Nanobody mutations against a Nocardia DUF222 protein

A site made largely of loops poses a mixed chemical problem: backbone groups and charged side chains give up water when covered, while aromatic and aliphatic groups beside them offer nonpolar surface. Here the site belongs to a DUF222 domain-containing protein from Nocardia mangyaensis, and the binder is a nanobody. All structures and changes in binding come from computation, not measurement.

Target sequence: MLRSAPEQHAATVAGQLRLGSGFATAERPDIIERLSSLDNALAAFLSDAVELELSMKDRDRPGQATTLQCWLTGWPRLVSTSSHQALTASLVEVRDDLRRQLDDVKSRNAPQRNRQTL

Starting nanobody: QVQLQESGGGLVQAGDSLRLSCTTSGSISSILVMGWFRQAPGEEREFGASISRQGLINYADSVKGRFTISRDNAKNTVYLQMNSLKAEDTAVYYCAAIGKGASRRSQKYDYWGQGTQVTVSS

Numbering is sequential along each chain, not by an antibody scheme. Mutations are always in the binder, and each candidate is made from and compared with the parent, the best design so far.

The first candidate is Q54L, in CDR2, where Gln54 lies against target Phe45 and Leu46. Its predicted affinity is far lower than the parent's. No reliable complex emerges, which suggests that the position needs glutamine's reach or polar tip despite its hydrophobic neighbors.

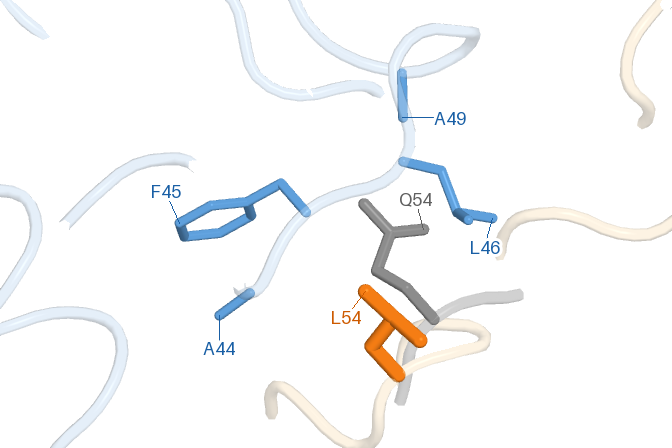
Q54L near target Phe45 and Leu46, with the old side chain gray, the new one orange and target residues blue. These views use one predicted model apiece and draw its polar contacts as dashes; only those that persist from model to model count as bonds in the text.

Q107R changes a CDR3 glutamine resting on target Gly74 and Trp75. It strengthens the predicted association and becomes the parent. Arg107 keeps both contacts and adds target Pro76, and the pose shifts, bringing binder Leu56 against target Asn109. The longer side chain probably covers more of this loop.

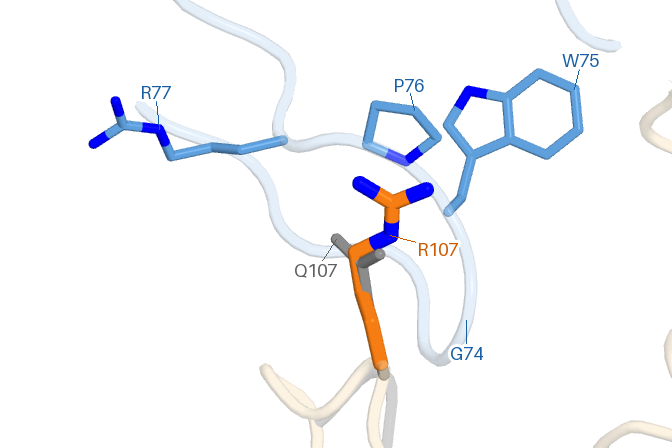
Q107R with target Gly74, Trp75, Pro76 and Arg77.

K100R and R104N come together in CDR3. Lys100 only grazes target Asp48, whereas Arg104 lies along target Asp48 to Glu51 and hydrogen-bonds to the backbone of Ser47 and Val50, while its own backbone bonds to target Thr73. The pair is predicted to worsen binding greatly. No dependable pose remains; asparagine is probably too short for arginine's network, though K100R may contribute.

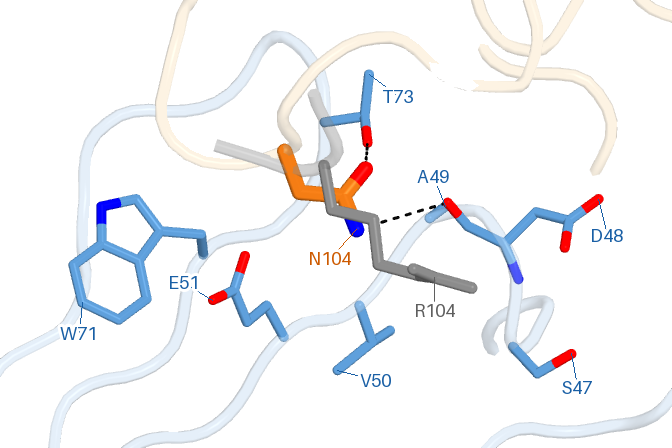
R104N with target Ser47 to Glu51 and Thr73.

The next candidate combines L32V, at a CDR1 leucine brushing target Asp48 and Thr73, with R107S, at the arginine covering target Gly74 to Pro76. The predicted advantage goes to the parent. Val32 only skims Thr73 and Ser107 only Gly74. Binder Arg53 gains a salt bridge to Asp48 in the shifted pose, apparently too little to repay the lost packing.

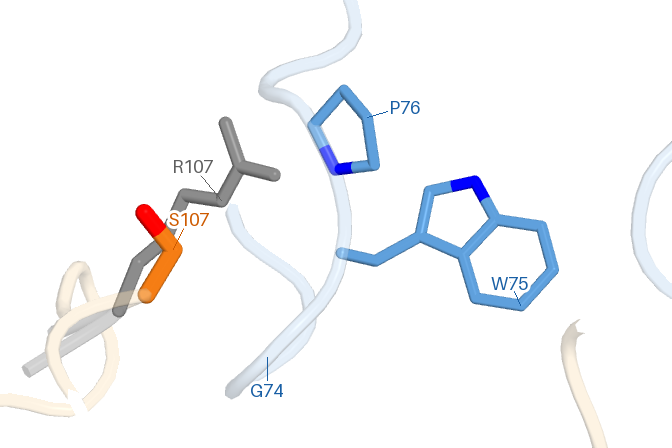
R107S with target Gly74, Trp75 and Pro76.

R104F with R107S replaces the arginines on target Ser47 to Glu51 and Gly74 to Pro76. Predicted affinity is much lower, and no convincing complex forms. The previous candidate kept a pose with R107S, so suspicion falls on Phe104, whose ring cannot hydrogen-bond to backbone carbonyls.

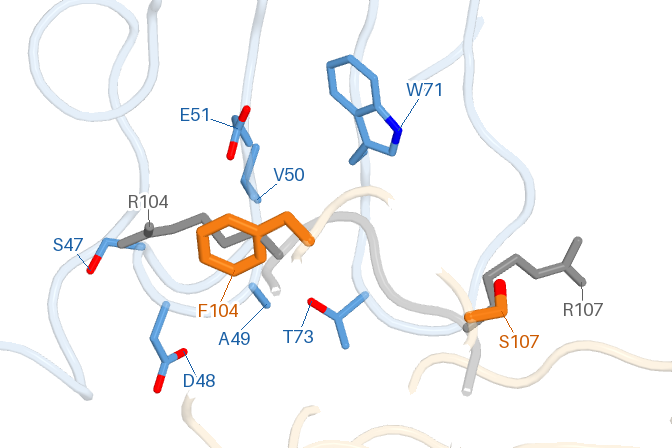
R104F and R107S, with target Ser47 to Glu51, Trp71 and Thr73.

V33Q and R53M alter a CDR1 valine touching target Thr73 and a CDR2 arginine touching target Leu46. Together they weaken the predicted association. Gln33 hydrogen-bonds to the target Gly74 backbone, Met53 keeps Leu46, and the pose moves so that binder Leu56 trades target Trp75 for Phase45's neighboring surface, packing on Phe45 itself. Lost packing or lost charge could be responsible.

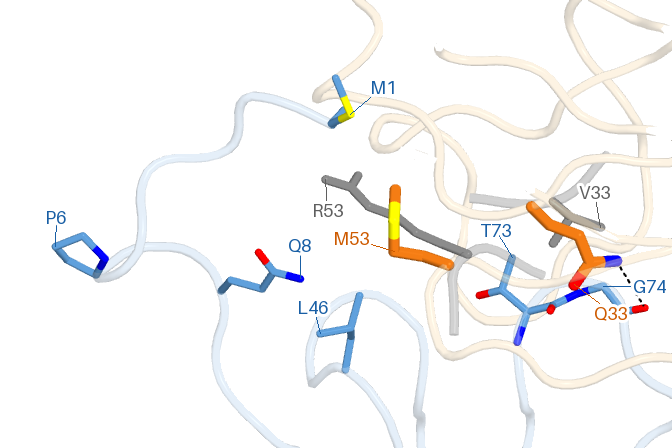
R53M and V33Q, with target Leu46, Thr73 and Gly74.

Consider R104Y, alone, at the arginine bonded to the target Ser47 and Val50 backbone. Predicted binding worsens sharply, with no trustworthy pose. A single hydroxyl on a rigid ring seems a poor substitute for a flexible, charged side chain with several hydrogen-bond donors.

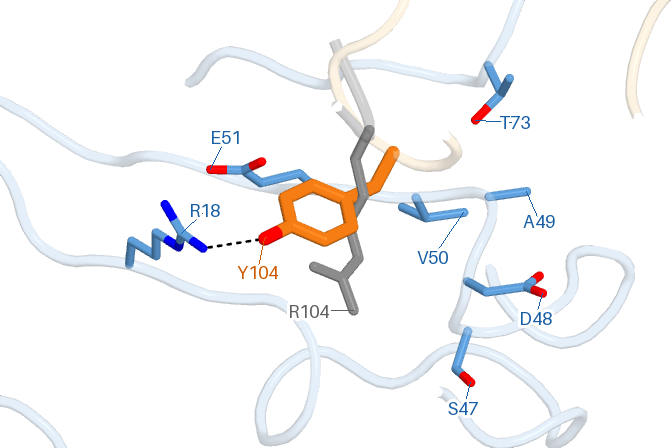
R104Y with target Arg18, Ser47 to Glu51 and Thr73.

S29Y and I31V change two CDR1 residues with no lasting target contact. The predicted advantage goes to the candidate, which becomes the parent. Tyr29 reaches target Ala5, Val31 stays clear, and binder Lys100 settles against target Asp48 as the pose shifts. The ring's added surface is a plausible cause, though neither mutation is tested alone.

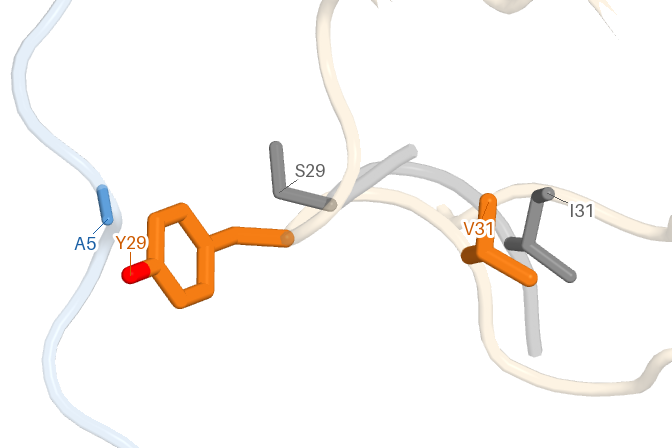
S29Y and I31V, with target Ala5.

R104K and R105N replace adjacent CDR3 arginines. Arg104 now adds a salt bridge with target Asp48 to its backbone bonds, and Arg105 rests on target Trp71 and pairs with Glu51 and Glu53. Predicted affinity is far lower, without a credible pose. Asparagine cannot form salt bridges and lysine has fewer donors, so both may hurt.

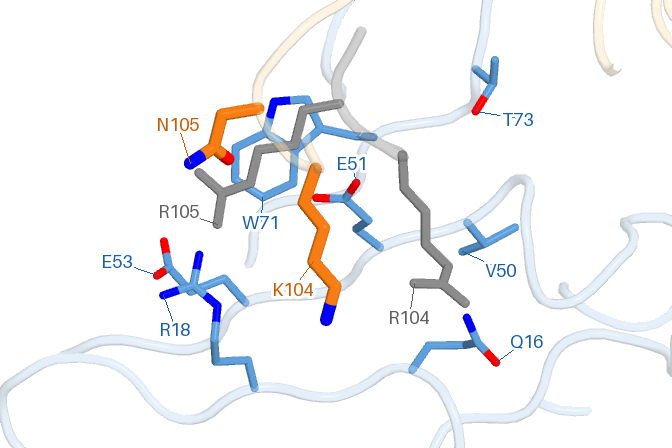
R104K and R105N, with target Val50, Glu51, Glu53, Trp71 and Thr73.

R107F puts a ring in place of the arginine along target Gly74 to Pro76. It greatly weakens the predicted association, leaving no reliable complex. Tryptophan and proline might seem good partners for phenylalanine, but the position appears to prefer a long, flexible chain with a polar end.

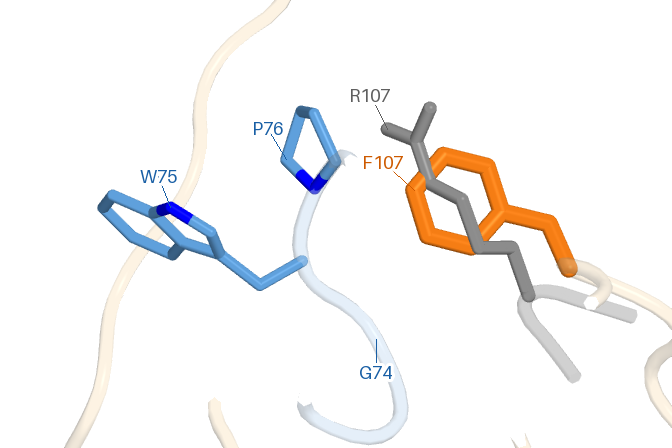
R107F with target Gly74, Trp75 and Pro76.

Y29D and L32Y change the CDR1 residues touching target Ala5 and Asp48, respectively. The combination is expected to worsen binding. Asp29 has no stable contact, and although Tyr32 hydrogen-bonds to Asp48, binder Lys100 loses its packing and salt bridge there. One new bond probably cannot offset those losses.

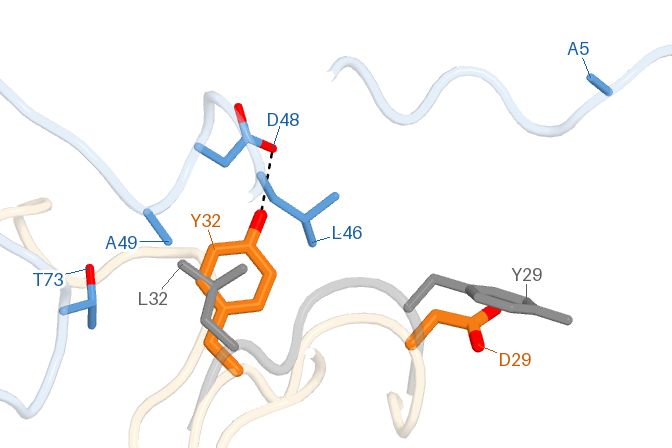
L32Y and Y29D, with target Ala5 and Asp48.

S103Q and R105Q alter a CDR3 serine grazing target Thr73 and the arginine paired with target Glu51 and Glu53. The parent has a large predicted advantage, and the candidate finds no dependable pose. Removing the positive charge beside two carboxylates is the likeliest cause, although Gln103 may share the blame.

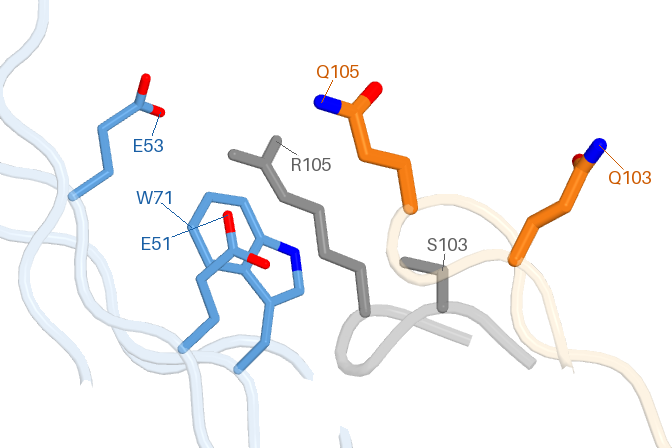
R105Q and S103Q laid onto the parent's pose, with target Glu51, Glu53 and Trp71.

L56V shortens a CDR2 leucine lying on target Trp75, Val105 and Asn109, while S106Y enlarges a CDR3 serine bonded backbone to backbone with target Gly74. Predicted affinity is much lower. With no convincing complex to inspect, lost packing at 56 and crowding at 106 both remain possible.

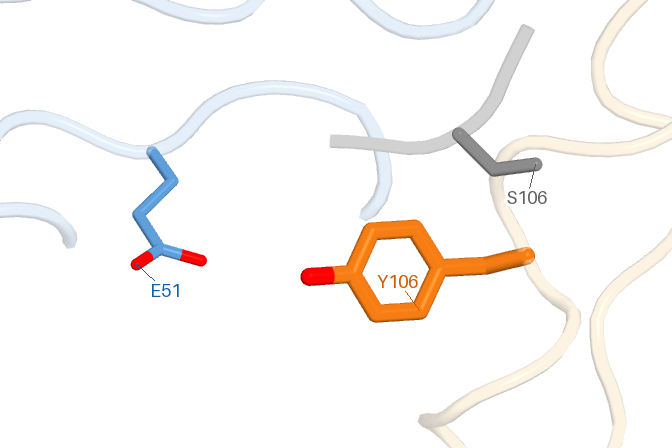
S106Y laid onto the parent's pose, with target Glu51.

R107N shortens the side chain spanning target Gly74 to Pro76. It strongly weakens the predicted association. Asn107 hydrogen-bonds to the Gly74 and Trp75 backbone but packs only on Gly74, and binder Arg104 and Ser106 lose their bonds to target Val50 and Gly74, respectively. The new bonds appear to come at the expense of CDR3's overall fit.

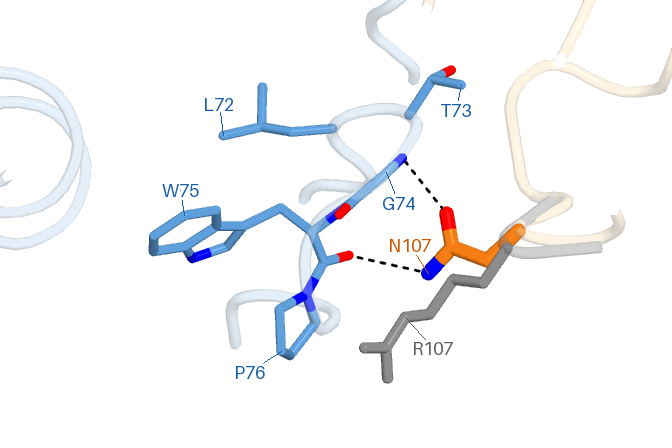
R107N with target Leu72 to Pro76.

V31I restores isoleucine at a position with no regular target contact, and Q54E charges the glutamine on target Phe45 and Leu46. The pair is predicted to improve binding and becomes the parent. Glu54 keeps Phe45 and hydrogen-bonds to the Leu46 backbone, while Ile31 grazes target Met1 and Leu2. The pose shifts: binder Thr24 and Ile28 meet Met1 and binder Met34 meets Leu2, while binder Leu32 and Lys100 leave target Asp48. Glutamate keeps the length and polarity that leucine lacks, which may help, as may the new N-terminal packing.

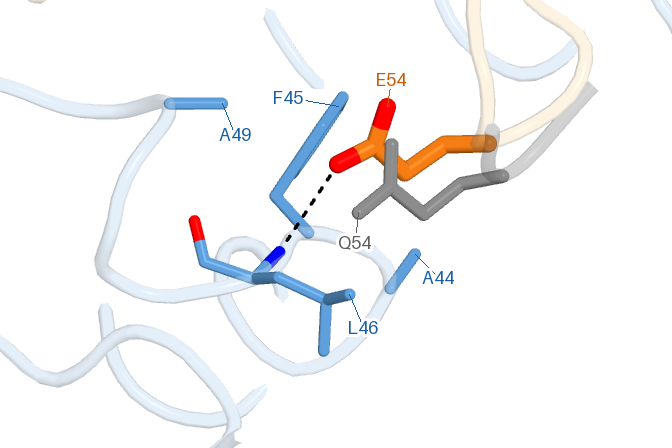
Q54E with target Ala44, Phe45, Leu46 and Ala49.

I31V and R104K change the isoleucine brushing target Met1 and Leu2 and the arginine bonded to target Ser47 and Val50. The predicted advantage lies with the parent. Val31 makes the same light contacts. Lys104 keeps Ser47 but loses the Val50 bond, Ala49 packing and the backbone-to-backbone bond with target Thr73. Binder Lys100 regains target Asp48 and binder Asn73 meets target Arg3, yet charge alone seems insufficient at 104.

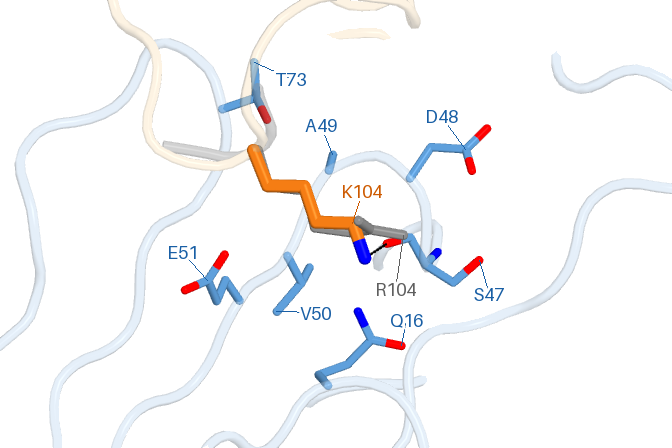
R104K with target Ser47 to Glu51 and Thr73.

M34L and I57L alter a CDR1 methionine on target Leu2 and a CDR2 isoleucine whose backbone bonds to target Asn109. Predicted affinity is similar, and the parent stays. Leu34 touches both Met1 and Leu2, and Leu57 exchanges the hydrogen bond for packing on target Asn109 and Pro111, apparently an even trade overall.

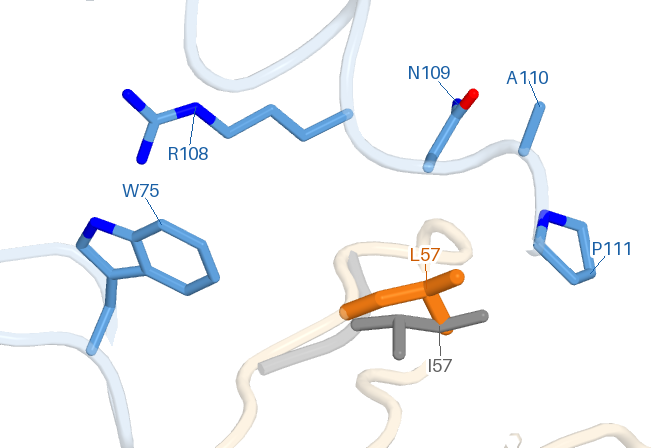
I57L with target Trp75 and Arg108 to Pro111.

R104Y is tried again in the current parent, where Arg104 still bonds to target Ser47 and Val50. It greatly weakens the predicted association. Again no reliable pose appears, suggesting that the added N-terminal contacts cannot replace arginine's network.

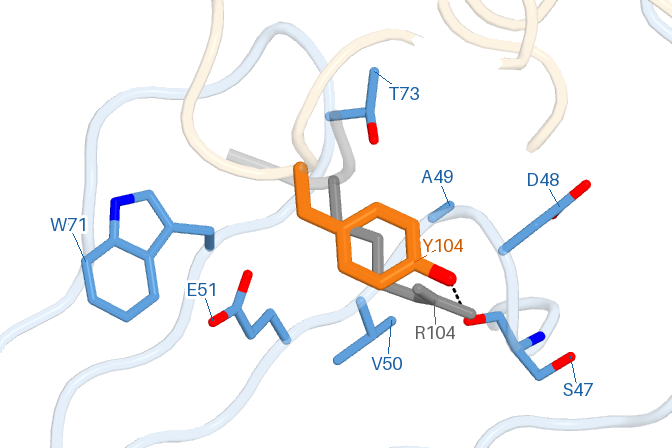
R104Y with target Ser47 to Glu51, Trp71 and Thr73.

The best design carries S29Y, Q54E and Q107R, with Ile31 restored. It is predicted to bind far better than the start, though its modelled interface is only moderately certain.

Final nanobody: QVQLQESGGGLVQAGDSLRLSCTTSGSIYSILVMGWFRQAPGEEREFGASISREGLINYADSVKGRFTISRDNAKNTVYLQMNSLKAEDTAVYYCAAIGKGASRRSRKYDYWGQGTQVTVSS

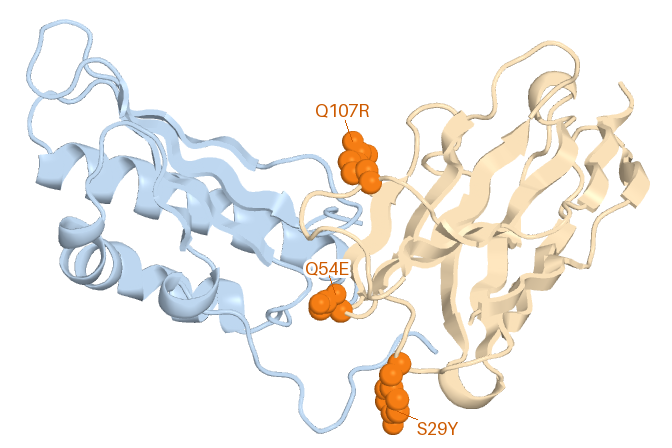
The final complex, target pale blue and binder pale orange, with side chains that differ from the start as orange spheres.

The predictions favor an interface built on CDR3: Arg104 donating hydrogen bonds to the target Ser47 and Val50 backbone, Arg105 pairing with target Glu51 and Glu53, Ser106 bonding through its backbone to target Gly74, and Arg107 reaching across to target Pro76. In CDR2 they favor a long polar side chain at 54, with glutamate in the best design, and keeping Leu56 on target Phe45, Trp75 and Val105. Tyr29 and nearby hydrophobic binder residues cover the target's N-terminus, though their separate contributions are unresolved. They disfavor aromatic rings or short side chains at 104 and 107, leucine at 54, and probably lysine at 104 or a neutral residue at 105. Against this target, a new hydrogen bond is unlikely to pay if it displaces established packing or salt bridges.